The target is the PA2169 family four-helix-bundle protein from Pontixanthobacter gangjinensis.

Target sequence: MTLKSLADTTFDSVKGYRQASEKAISPKLKQTLAQCADKREATLASLNSELGRIGCDQADGTVAGSAHQMWAEITGLFENGDENAVERVEEGEDYIAEKFETVLKNCDFDAQSKQIVQSAFAEIQAGERLSNQLEEQYD

Starting minibinder sequence: SNEAAQSAVETAKSFLDELKDAADDEDEIDFLMAQSDAVVGIAQAFIQLAAESGDDDLMDSYNDYLDDDDDDDDDKESAIEFLETLIDVLQ

A model of the two together, with the target as the first chain:
């Protein structure tokens, strides 16, 4: 189920942002990552609502996907400061944005599901831009 | 709803004024675009309008704007044009 795959990937990023916010050293970075988690959680909620509408299971994360692996390791990356963890955030956001873009170009959705996925993608793209700025700032 | 779309328009117009006053420097424009909730809000309002109208041409226009923005999305002029286009449709 393509919509479920997008939602599971989004689920991983919410968990990743929450963990990153907890572990980040810079207070400003902690606040920024918490705000990212809040925005992404709202995006996940809209994807989950659409999954509910079409009778599919709620998102529960990826098991062996690249997004799962990228986010699962993020807490350990803070051991040497914020720089490596922020780079991993940028990598995770790049992956999610590319996945949404590929799915929107190659898969058919009904009109309501398409609207939800495109609206989610707008927030995902904003997250990708912010993660690029964070990586530059903490380089 | 029309109220949500109008709120997104008002927020986007305020951000557009801020963007126009910014230095013509790609790093500053990229920073402002990355920090602004107005960009996400206006994009989501546009997408909702296209879906509610059932206008396939309108949704195709959004996808075309998105593709063009990928090529020049750090440019002040391109960022302003993108936002103005979305605002004009929603007004």
């Amino acid at each position: 189920m393509t919509l479920k795959s997008l939602a599971d990937t989004t689920f991983d990023s919410v968990k990743g942002y929450r963990q990153a916010s907890e572990k980040a050293i810079s207070p400003k970075l902690k606040q920024t990552l918490a705000q990212c988690a809040d925005k992404r959680e709202a995006t996940l909620a809209s994807l989950n609502s659409e999954l509910g509408r079409i009778g599919c299971d709620q998102a529960d994360g990826t098991v062996a996907g690249s997004a799962h692996q990228m986010w699962a390791e993020i807490t350990g990356l803070f051991e040497n400061g914020d720089e490596n963890a922020v780079e991993r955030v940028e990598e995770g956001e790049d992956y999610i944005a590319e996945k949404f873009e590929t799915v929107l170009k190659n898969c058919d959705f009904d009109a309501q599901s398409k609207q939800i996925v495109q609206s989610a993608f707008a927030e995902i793209q904003a997250g990708e831009r912010l993660s690029n700025q964070l990586e530059e700032q903490y380089d | 709803s029309n109220e949500a779309a109008q709120s997104a328009v008002e927020t986007a117009k305020s951000f557009l004024d801020e963007l126009k006053d910014a230095a013509d420097d790609e790093d500053e424009i990229d920073f402002l675009m990355a920090q602004s909730d107005a960009v996400v809000g206006i994009a989501q309002a546009f997408i909702q309008l296209a879906a509610e109208s059932g206008d396939d041409d309108l949704m195709d226009s959004y996808n075309d704007y998105l593709d063009d923005d990928d090529d020049d999305d750090d440019d002040k002029e391109s960022a302003i044009e993108f936002l103005e286009t979305l605002i004009d449709v929603l007004q």

Every structure and binding outcome here comes from computation rather than measurement.

## Design 1: p.Leu66Phe

Of the two, the starting baseline and the p.Leu66Phe variant, neither is predicted to be the better binder. On the binder's third helix, leucine only grazes target Gln125, and phenylalanine does the same. The larger ring apparently finds no extra surface to bury, and Leu66 stays.

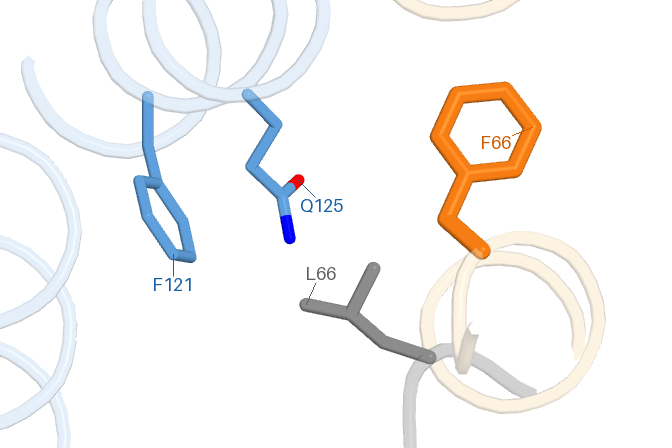
The p.Leu66Phe substitution, with the old side chain in gray, the new one in orange, and target Phe121 and Gln125 in blue. The close-ups each come from a single predicted structure, whose polar contacts are dashed; the discussion ignores those that don't recur across predictions.

## Design 2: p.Gln48Leu

Per the model, p.Gln48Leu probably leaves recognition of the target intact. This position on the binder's second helix skims target Gln115 whether it is polar or hydrophobic. Elsewhere, binder Phe31 and Ala34 gain hydrophobic contacts while binder Met59 leaves target Gln118, with no net benefit. The baseline stands.

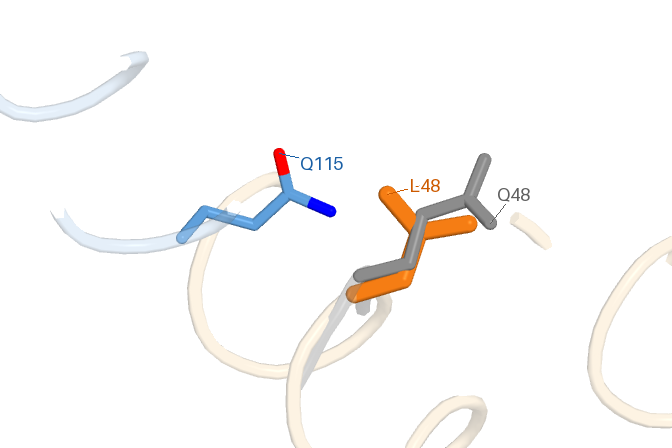
The p.Gln48Leu substitution beside target Gln115.

## Design 3: p.Leu58Ala

The predicted affinity of the p.Leu58Ala variant comes out even with the baseline. Neither side chain at this third-helix position holds a lasting contact with the target, which probably explains why trimming it matters little, despite some reshuffled contacts elsewhere. Leu58 is retained.

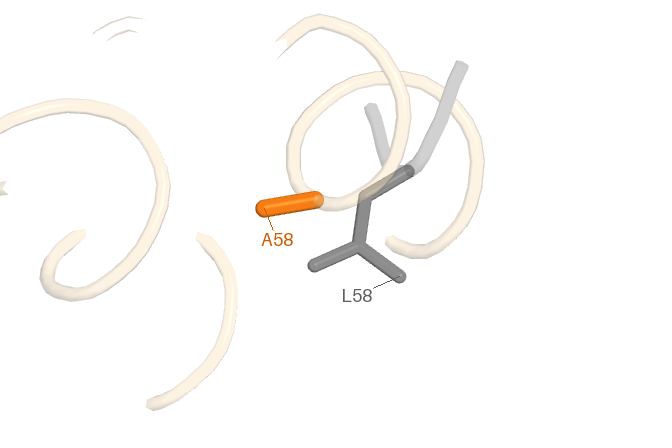
The p.Leu58Ala substitution, with the old binder overlaid on the new pose and no target residue near enough to draw.

## Design 4: p.Leu32Met

The modelled grip of the p.Leu32Met variant tightens greatly. Leucine at this second-helix position has no stable partner, whereas methionine lies against target Leu130, Gln133, Leu134 and Gln137. Its longer, flexible, unbranched side chain plausibly reaches a surface that leucine cannot.

The binder also shifts on the target. Its Asp27 and Asp30 form salt bridges with target Lys28, and its Ile29 rests against that lysine, while contacts from binder Ala34, Gln44 and Met59 are lost. The gain may therefore reflect the new placement as well as local packing. This design becomes the baseline.

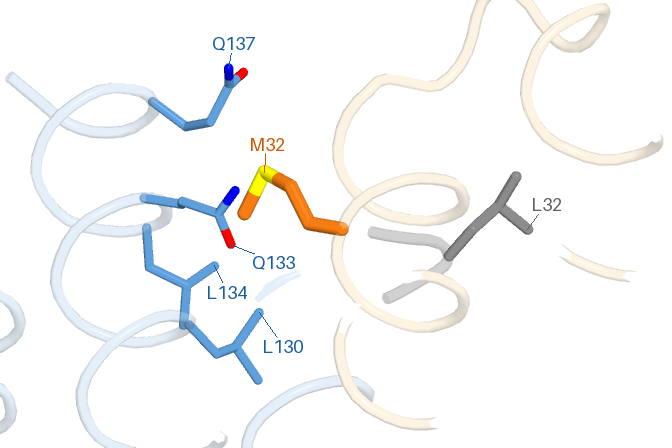
The p.Leu32Met substitution with target Leu130, Gln133, Leu134 and Gln137, the old binder overlaid on the new pose.

## Design 5: p.Met32Tyr

Between the baseline and the p.Met32Tyr variant, the prediction favors neither. Tyrosine gives up methionine's contacts with target Leu130 and Leu134, but still meets target Gln133 and Gln137 and hydrogen-bonds to the latter. A polar interaction seems able to compensate for lost hydrophobic packing here. Met32 stays.

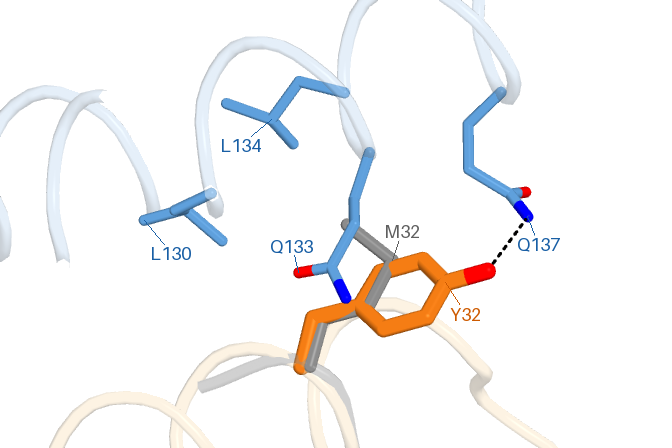
The p.Met32Tyr substitution with target Leu130, Gln133, Leu134 and Gln137.

## Design 6: p.Val40Ser and p.Leu66Tyr

Per the model, p.Val40Ser with p.Leu66Tyr probably leaves recognition unchanged. Serine, like valine, only brushes target Ala122, Glu123 and Ala126. Tyrosine turns a marginal contact with target Gln125 into packing and a hydrogen bond to its backbone, and binder Gln44 regains its bond to the backbone of target Ser119. New hydrogen bonds need not pay off, since polar groups must give up water to form them. Neither substitution is kept.

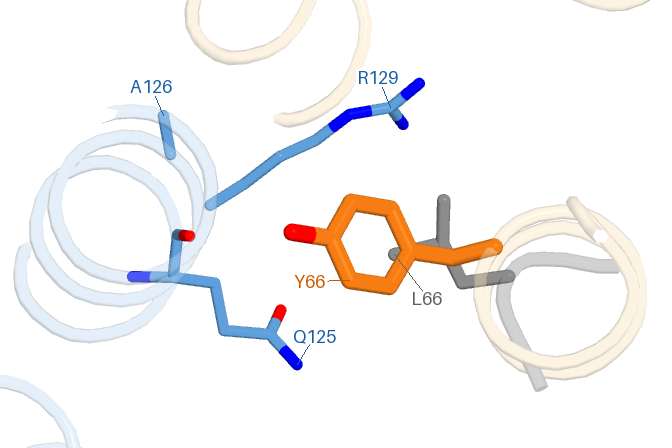
The p.Leu66Tyr substitution with target Gln125, Ala126 and Arg129.

## Design 7: p.Asp30Glu and p.Met32Glu

With p.Asp30Glu and p.Met32Glu, computed affinity comes out far behind the baseline. Binder Glu30 preserves the salt bridge to target Lys28. Binder Glu32, however, keeps only target Gln133, losing Leu130, Leu134 and Gln137, and binder Gln35 loses its hydrogen bond to target Gln133. A carboxylate beside hydrophobic leucines is the likelier cause, although the substitutions are not tested separately. Both are dropped.

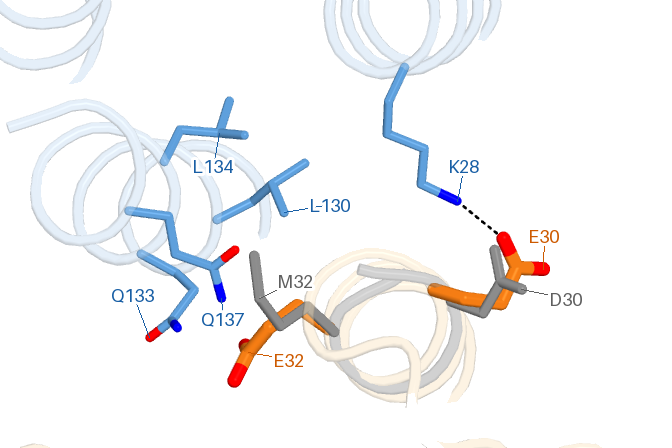
The p.Asp30Glu and p.Met32Glu substitutions with target Lys28, Leu130, Gln133, Leu134 and Gln137.

## Design 8: p.Val39Glu and p.Leu66Met

The predicted grip tightens with p.Val39Glu and p.Leu66Met. On the binder's second helix, Val39 has no lasting contact, but the longer, negatively charged glutamate forms a salt bridge with target Arg129. Binder Met66 settles against the same arginine, which leucine only skimmed, and binder Val40 now meets target Glu123. Arginine offers both a charge to pair with and a long side chain to lean on, so either substitution could contribute. Both enter the baseline.

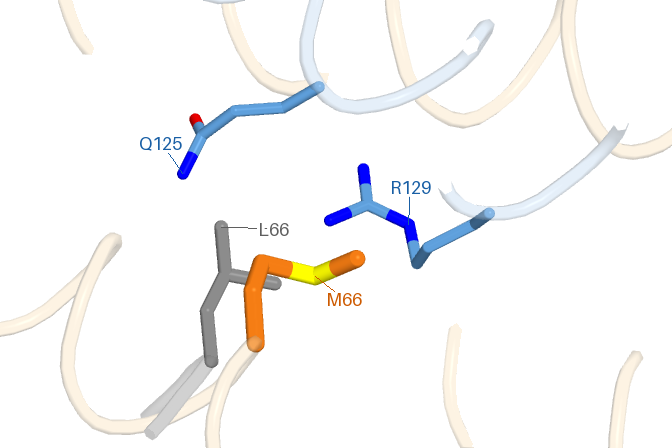
The p.Leu66Met substitution with target Gln125 and Arg129.

## Design 9: p.Glu26Gly and p.Val40Thr

Of the baseline and the variant carrying p.Glu26Gly and p.Val40Thr, neither is expected to bind better. Binder loop position 26 has no steady partner either way, and threonine rests on target Glu123 as valine does. Binder Ser36 and Gln44 gain contacts while binder Ile47 and Met66 lose some, perhaps an even trade. The baseline is unchanged.

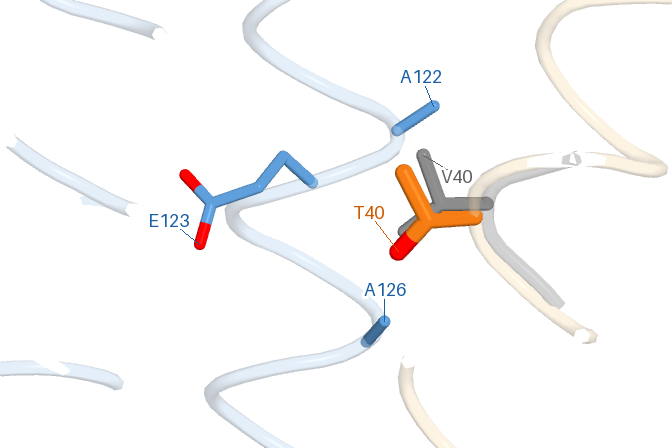
The p.Val40Thr substitution with target Ala122, Glu123 and Ala126.

## Design 10: p.Asp37Pro and p.Ala43Ser

Per the model, p.Asp37Pro with p.Ala43Ser probably impairs recognition severely. Proline removes the salt bridge from binder Asp37 to target Lys39 and, lacking a backbone amide hydrogen, may distort the second helix. The binder shifts, its Asp27 losing target Lys28 and its Ile29 losing target Lys28 and Thr32. Serine, like alanine, merely grazes target Ala122, so proline is the stronger suspect, though unproven. Neither is kept.

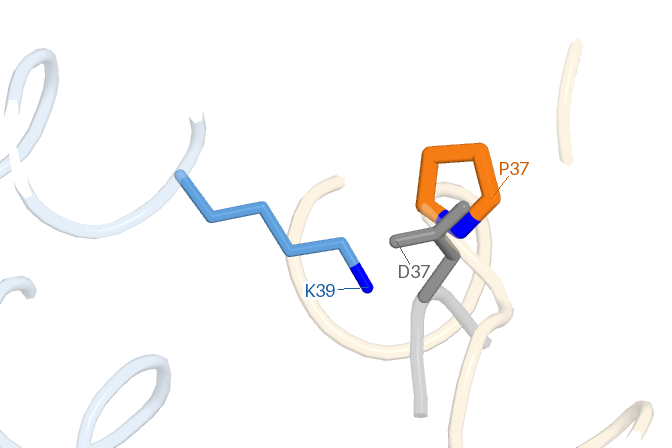
The p.Asp37Pro substitution beside target Lys39.

## Design 11: p.Met33Val

The predicted affinity of the p.Met33Val variant comes out level with the baseline. Methionine lies against target Thr32, Gln35, Cys36 and Leu130, whereas the shorter valine makes only glancing contacts. Binder Ser36 may compensate by hydrogen-bonding to the backbone of target Ala126 and meeting target Leu130. Met33 stays.

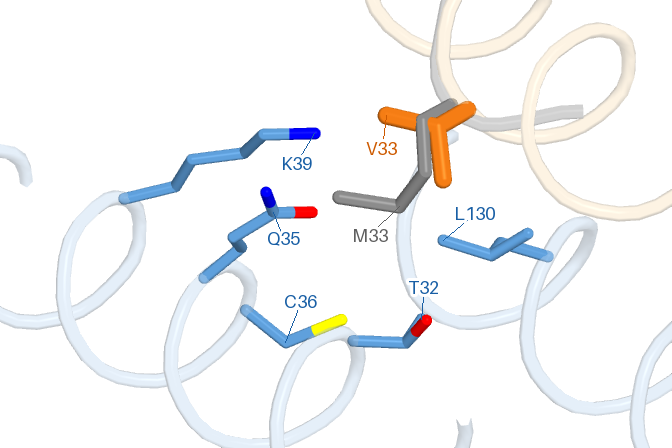
The p.Met33Val substitution with target Thr32, Gln35, Cys36, Lys39 and Leu130.

## Design 12: p.Asn63Arg

The modelled grip of the p.Asn63Arg variant neither tightens nor loosens. Asparagine at this third-helix position has no stable partner, while arginine reaches target Phe121 and hydrogen-bonds to target Gln125. Binder Met66 meanwhile comes away from target Arg129, possibly cancelling the gain. Asn63 remains.

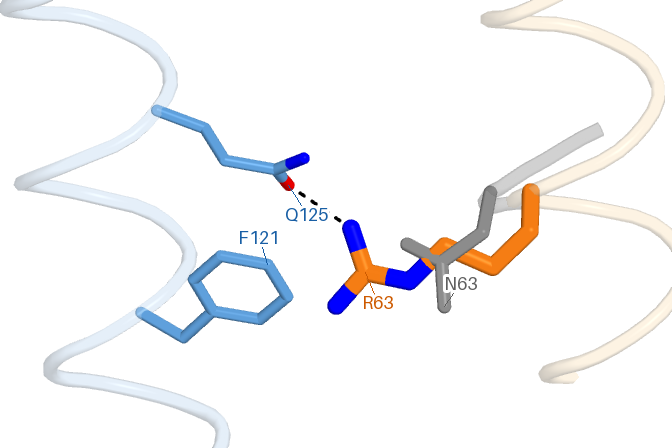
The p.Asn63Arg substitution with target Phe121 and Gln125.

## Design 13: p.Gln48Ala

Between the baseline and the p.Gln48Ala variant, neither is the better predicted binder. Both side chains hardly engage target Gln115, and no other contact changes. Together with the earlier leucine, this suggests that the target asks little of binder position 48. Gln48 stays.

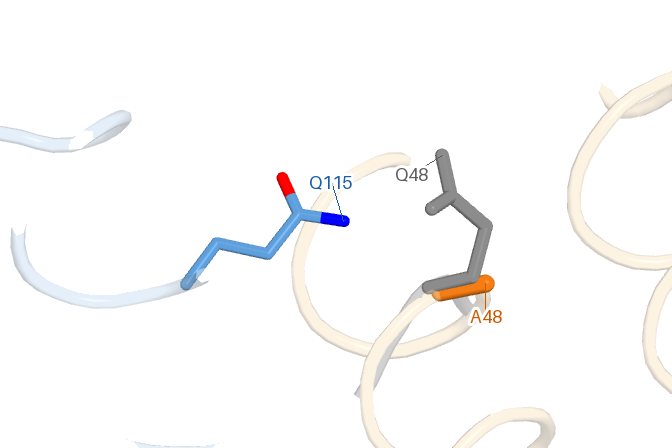
The p.Gln48Ala substitution beside target Gln115.

## Design 14: p.Val40Thr and p.Ala43Gly

Per the model, p.Val40Thr with p.Ala43Gly probably enhances recognition. Threonine keeps valine's contact with target Glu123 and adds packing and a hydrogen bond to target Lys39. Binder Ser36 also bonds to that lysine through both backbone and side chain, and binder Ile29 reaches target Gln137. Glycine gives up a faint contact with target Ala122, and binder Gln44 and Ile47 lose some contacts.

Threonine brought no gain in design 9, where Ala43 was present. Removing that methyl group may let the helix settle toward target Lys39, but glycine is never tested alone, so the credit belongs to the pair. Both join the baseline.

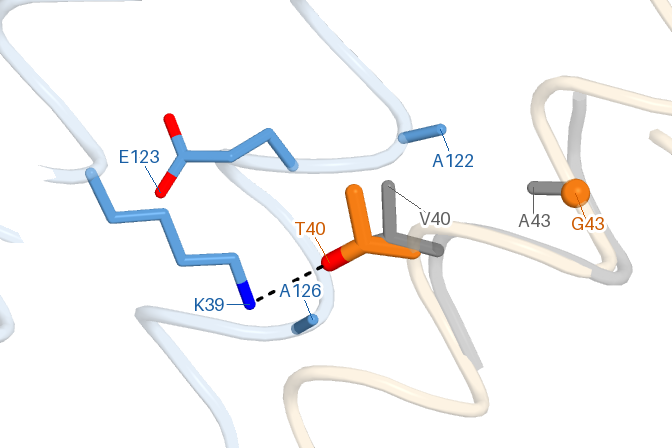
The p.Val40Thr and p.Ala43Gly substitutions with target Lys39, Ala122, Glu123 and Ala126.

## Design 15: p.Met32Ile and p.Asp71Glu

With p.Met32Ile and p.Asp71Glu, predicted affinity falls far behind the baseline. Isoleucine retains target Leu130 and Gln133 but loses Leu134. Binder Ile29 also leaves target Gln137, and binder Glu39 leaves target Ala126. In the binder's loop, Glu71 loses aspartate's faint contacts with target Arg129 and Asn132. Since tyrosine lost target Leu134 without penalty, isoleucine's short, branched shape is a likelier explanation than that contact alone, though the loop substitution may contribute. Both are discarded.

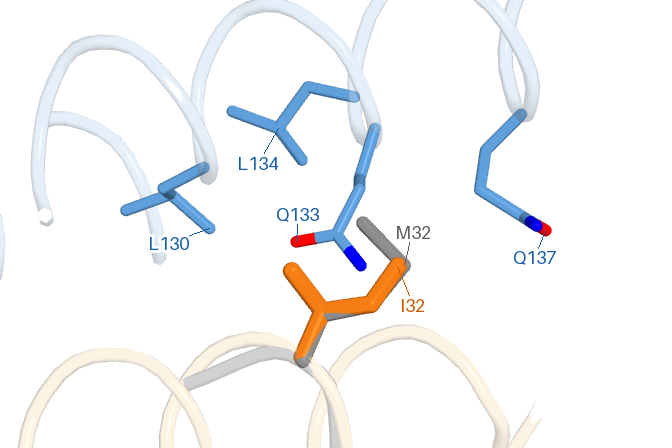
The p.Met32Ile substitution with target Leu130, Gln133, Leu134 and Gln137.

## Design 16: p.Asn63Arg

On the current baseline, p.Asn63Arg loosens the predicted grip. Asparagine only brushes target Gln118, while arginine again meets target Phe121 and hydrogen-bonds to target Gln125. Binder Met66 gains packing against that glutamine, but binder Glu39 and Thr40 lose theirs against target Ala126 and Lys39, respectively. A previously neutral substitution may now be costly because it disturbs the second helix's newer fit. It is not kept.

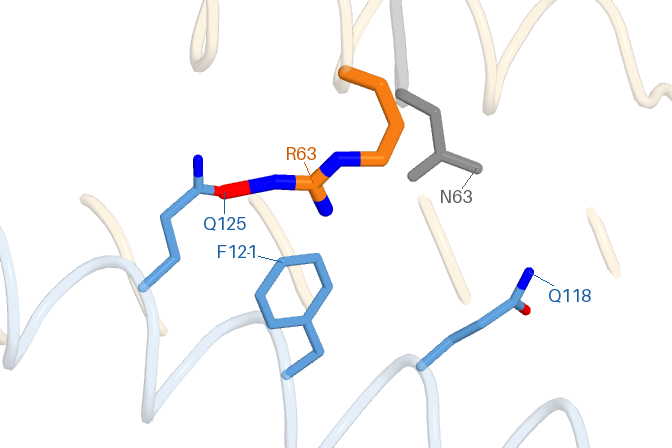
The p.Asn63Arg substitution with target Gln118, Phe121 and Gln125.

## What this target wants

The best overall is design 14, which carries p.Leu32Met, p.Val39Glu, p.Val40Thr, p.Ala43Gly and p.Leu66Met and is predicted to bind far better than the start.

Final sequence: SNEAAQSAVETAKSFLDELKDAADDEDEIDFMMAQSDAETGIGQAFIQLAAESGDDDLMDSYNDYMDDDDDDDDDKESAIEFLETLIDVLQ

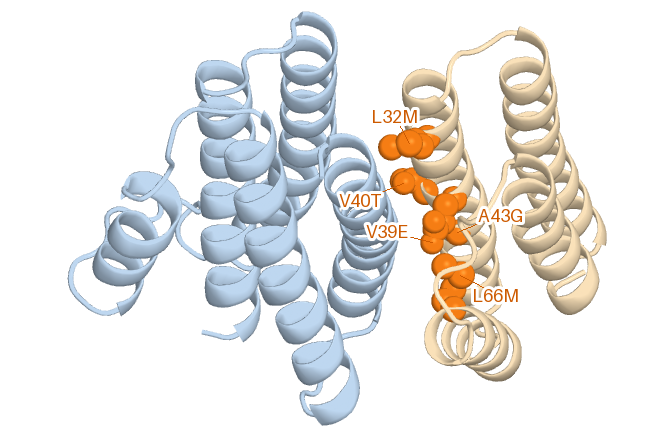
The final complex, with the target in pale blue, the binder in pale orange, and side chains that differ from the start as orange spheres.

The predictions favor an interface carried by the binder's second helix. Position 32 suits a long, uncharged side chain: methionine against target Leu130, Gln133 and Leu134, or tyrosine, which does about as well where tested. Acidic residues at binder positions 30, 37 and 39 pair with target Lys28, Lys39 and Arg129, respectively. Small hydroxyl side chains at binder positions 36 and 40 also engage target Lys39, with Thr40 favored in company with Gly43.

Binder Ile29, Met33, Ile47, Ala51 and Met59 add packing, and binder Gln35 and Gln44 add hydrogen bonds. Binder positions 33, 48, 58 and 66 tolerate the alternatives tried. The predictions disfavor Arg63 in the final binder and, on the evidence of paired substitutions, glutamate or isoleucine at position 32 and proline at position 37.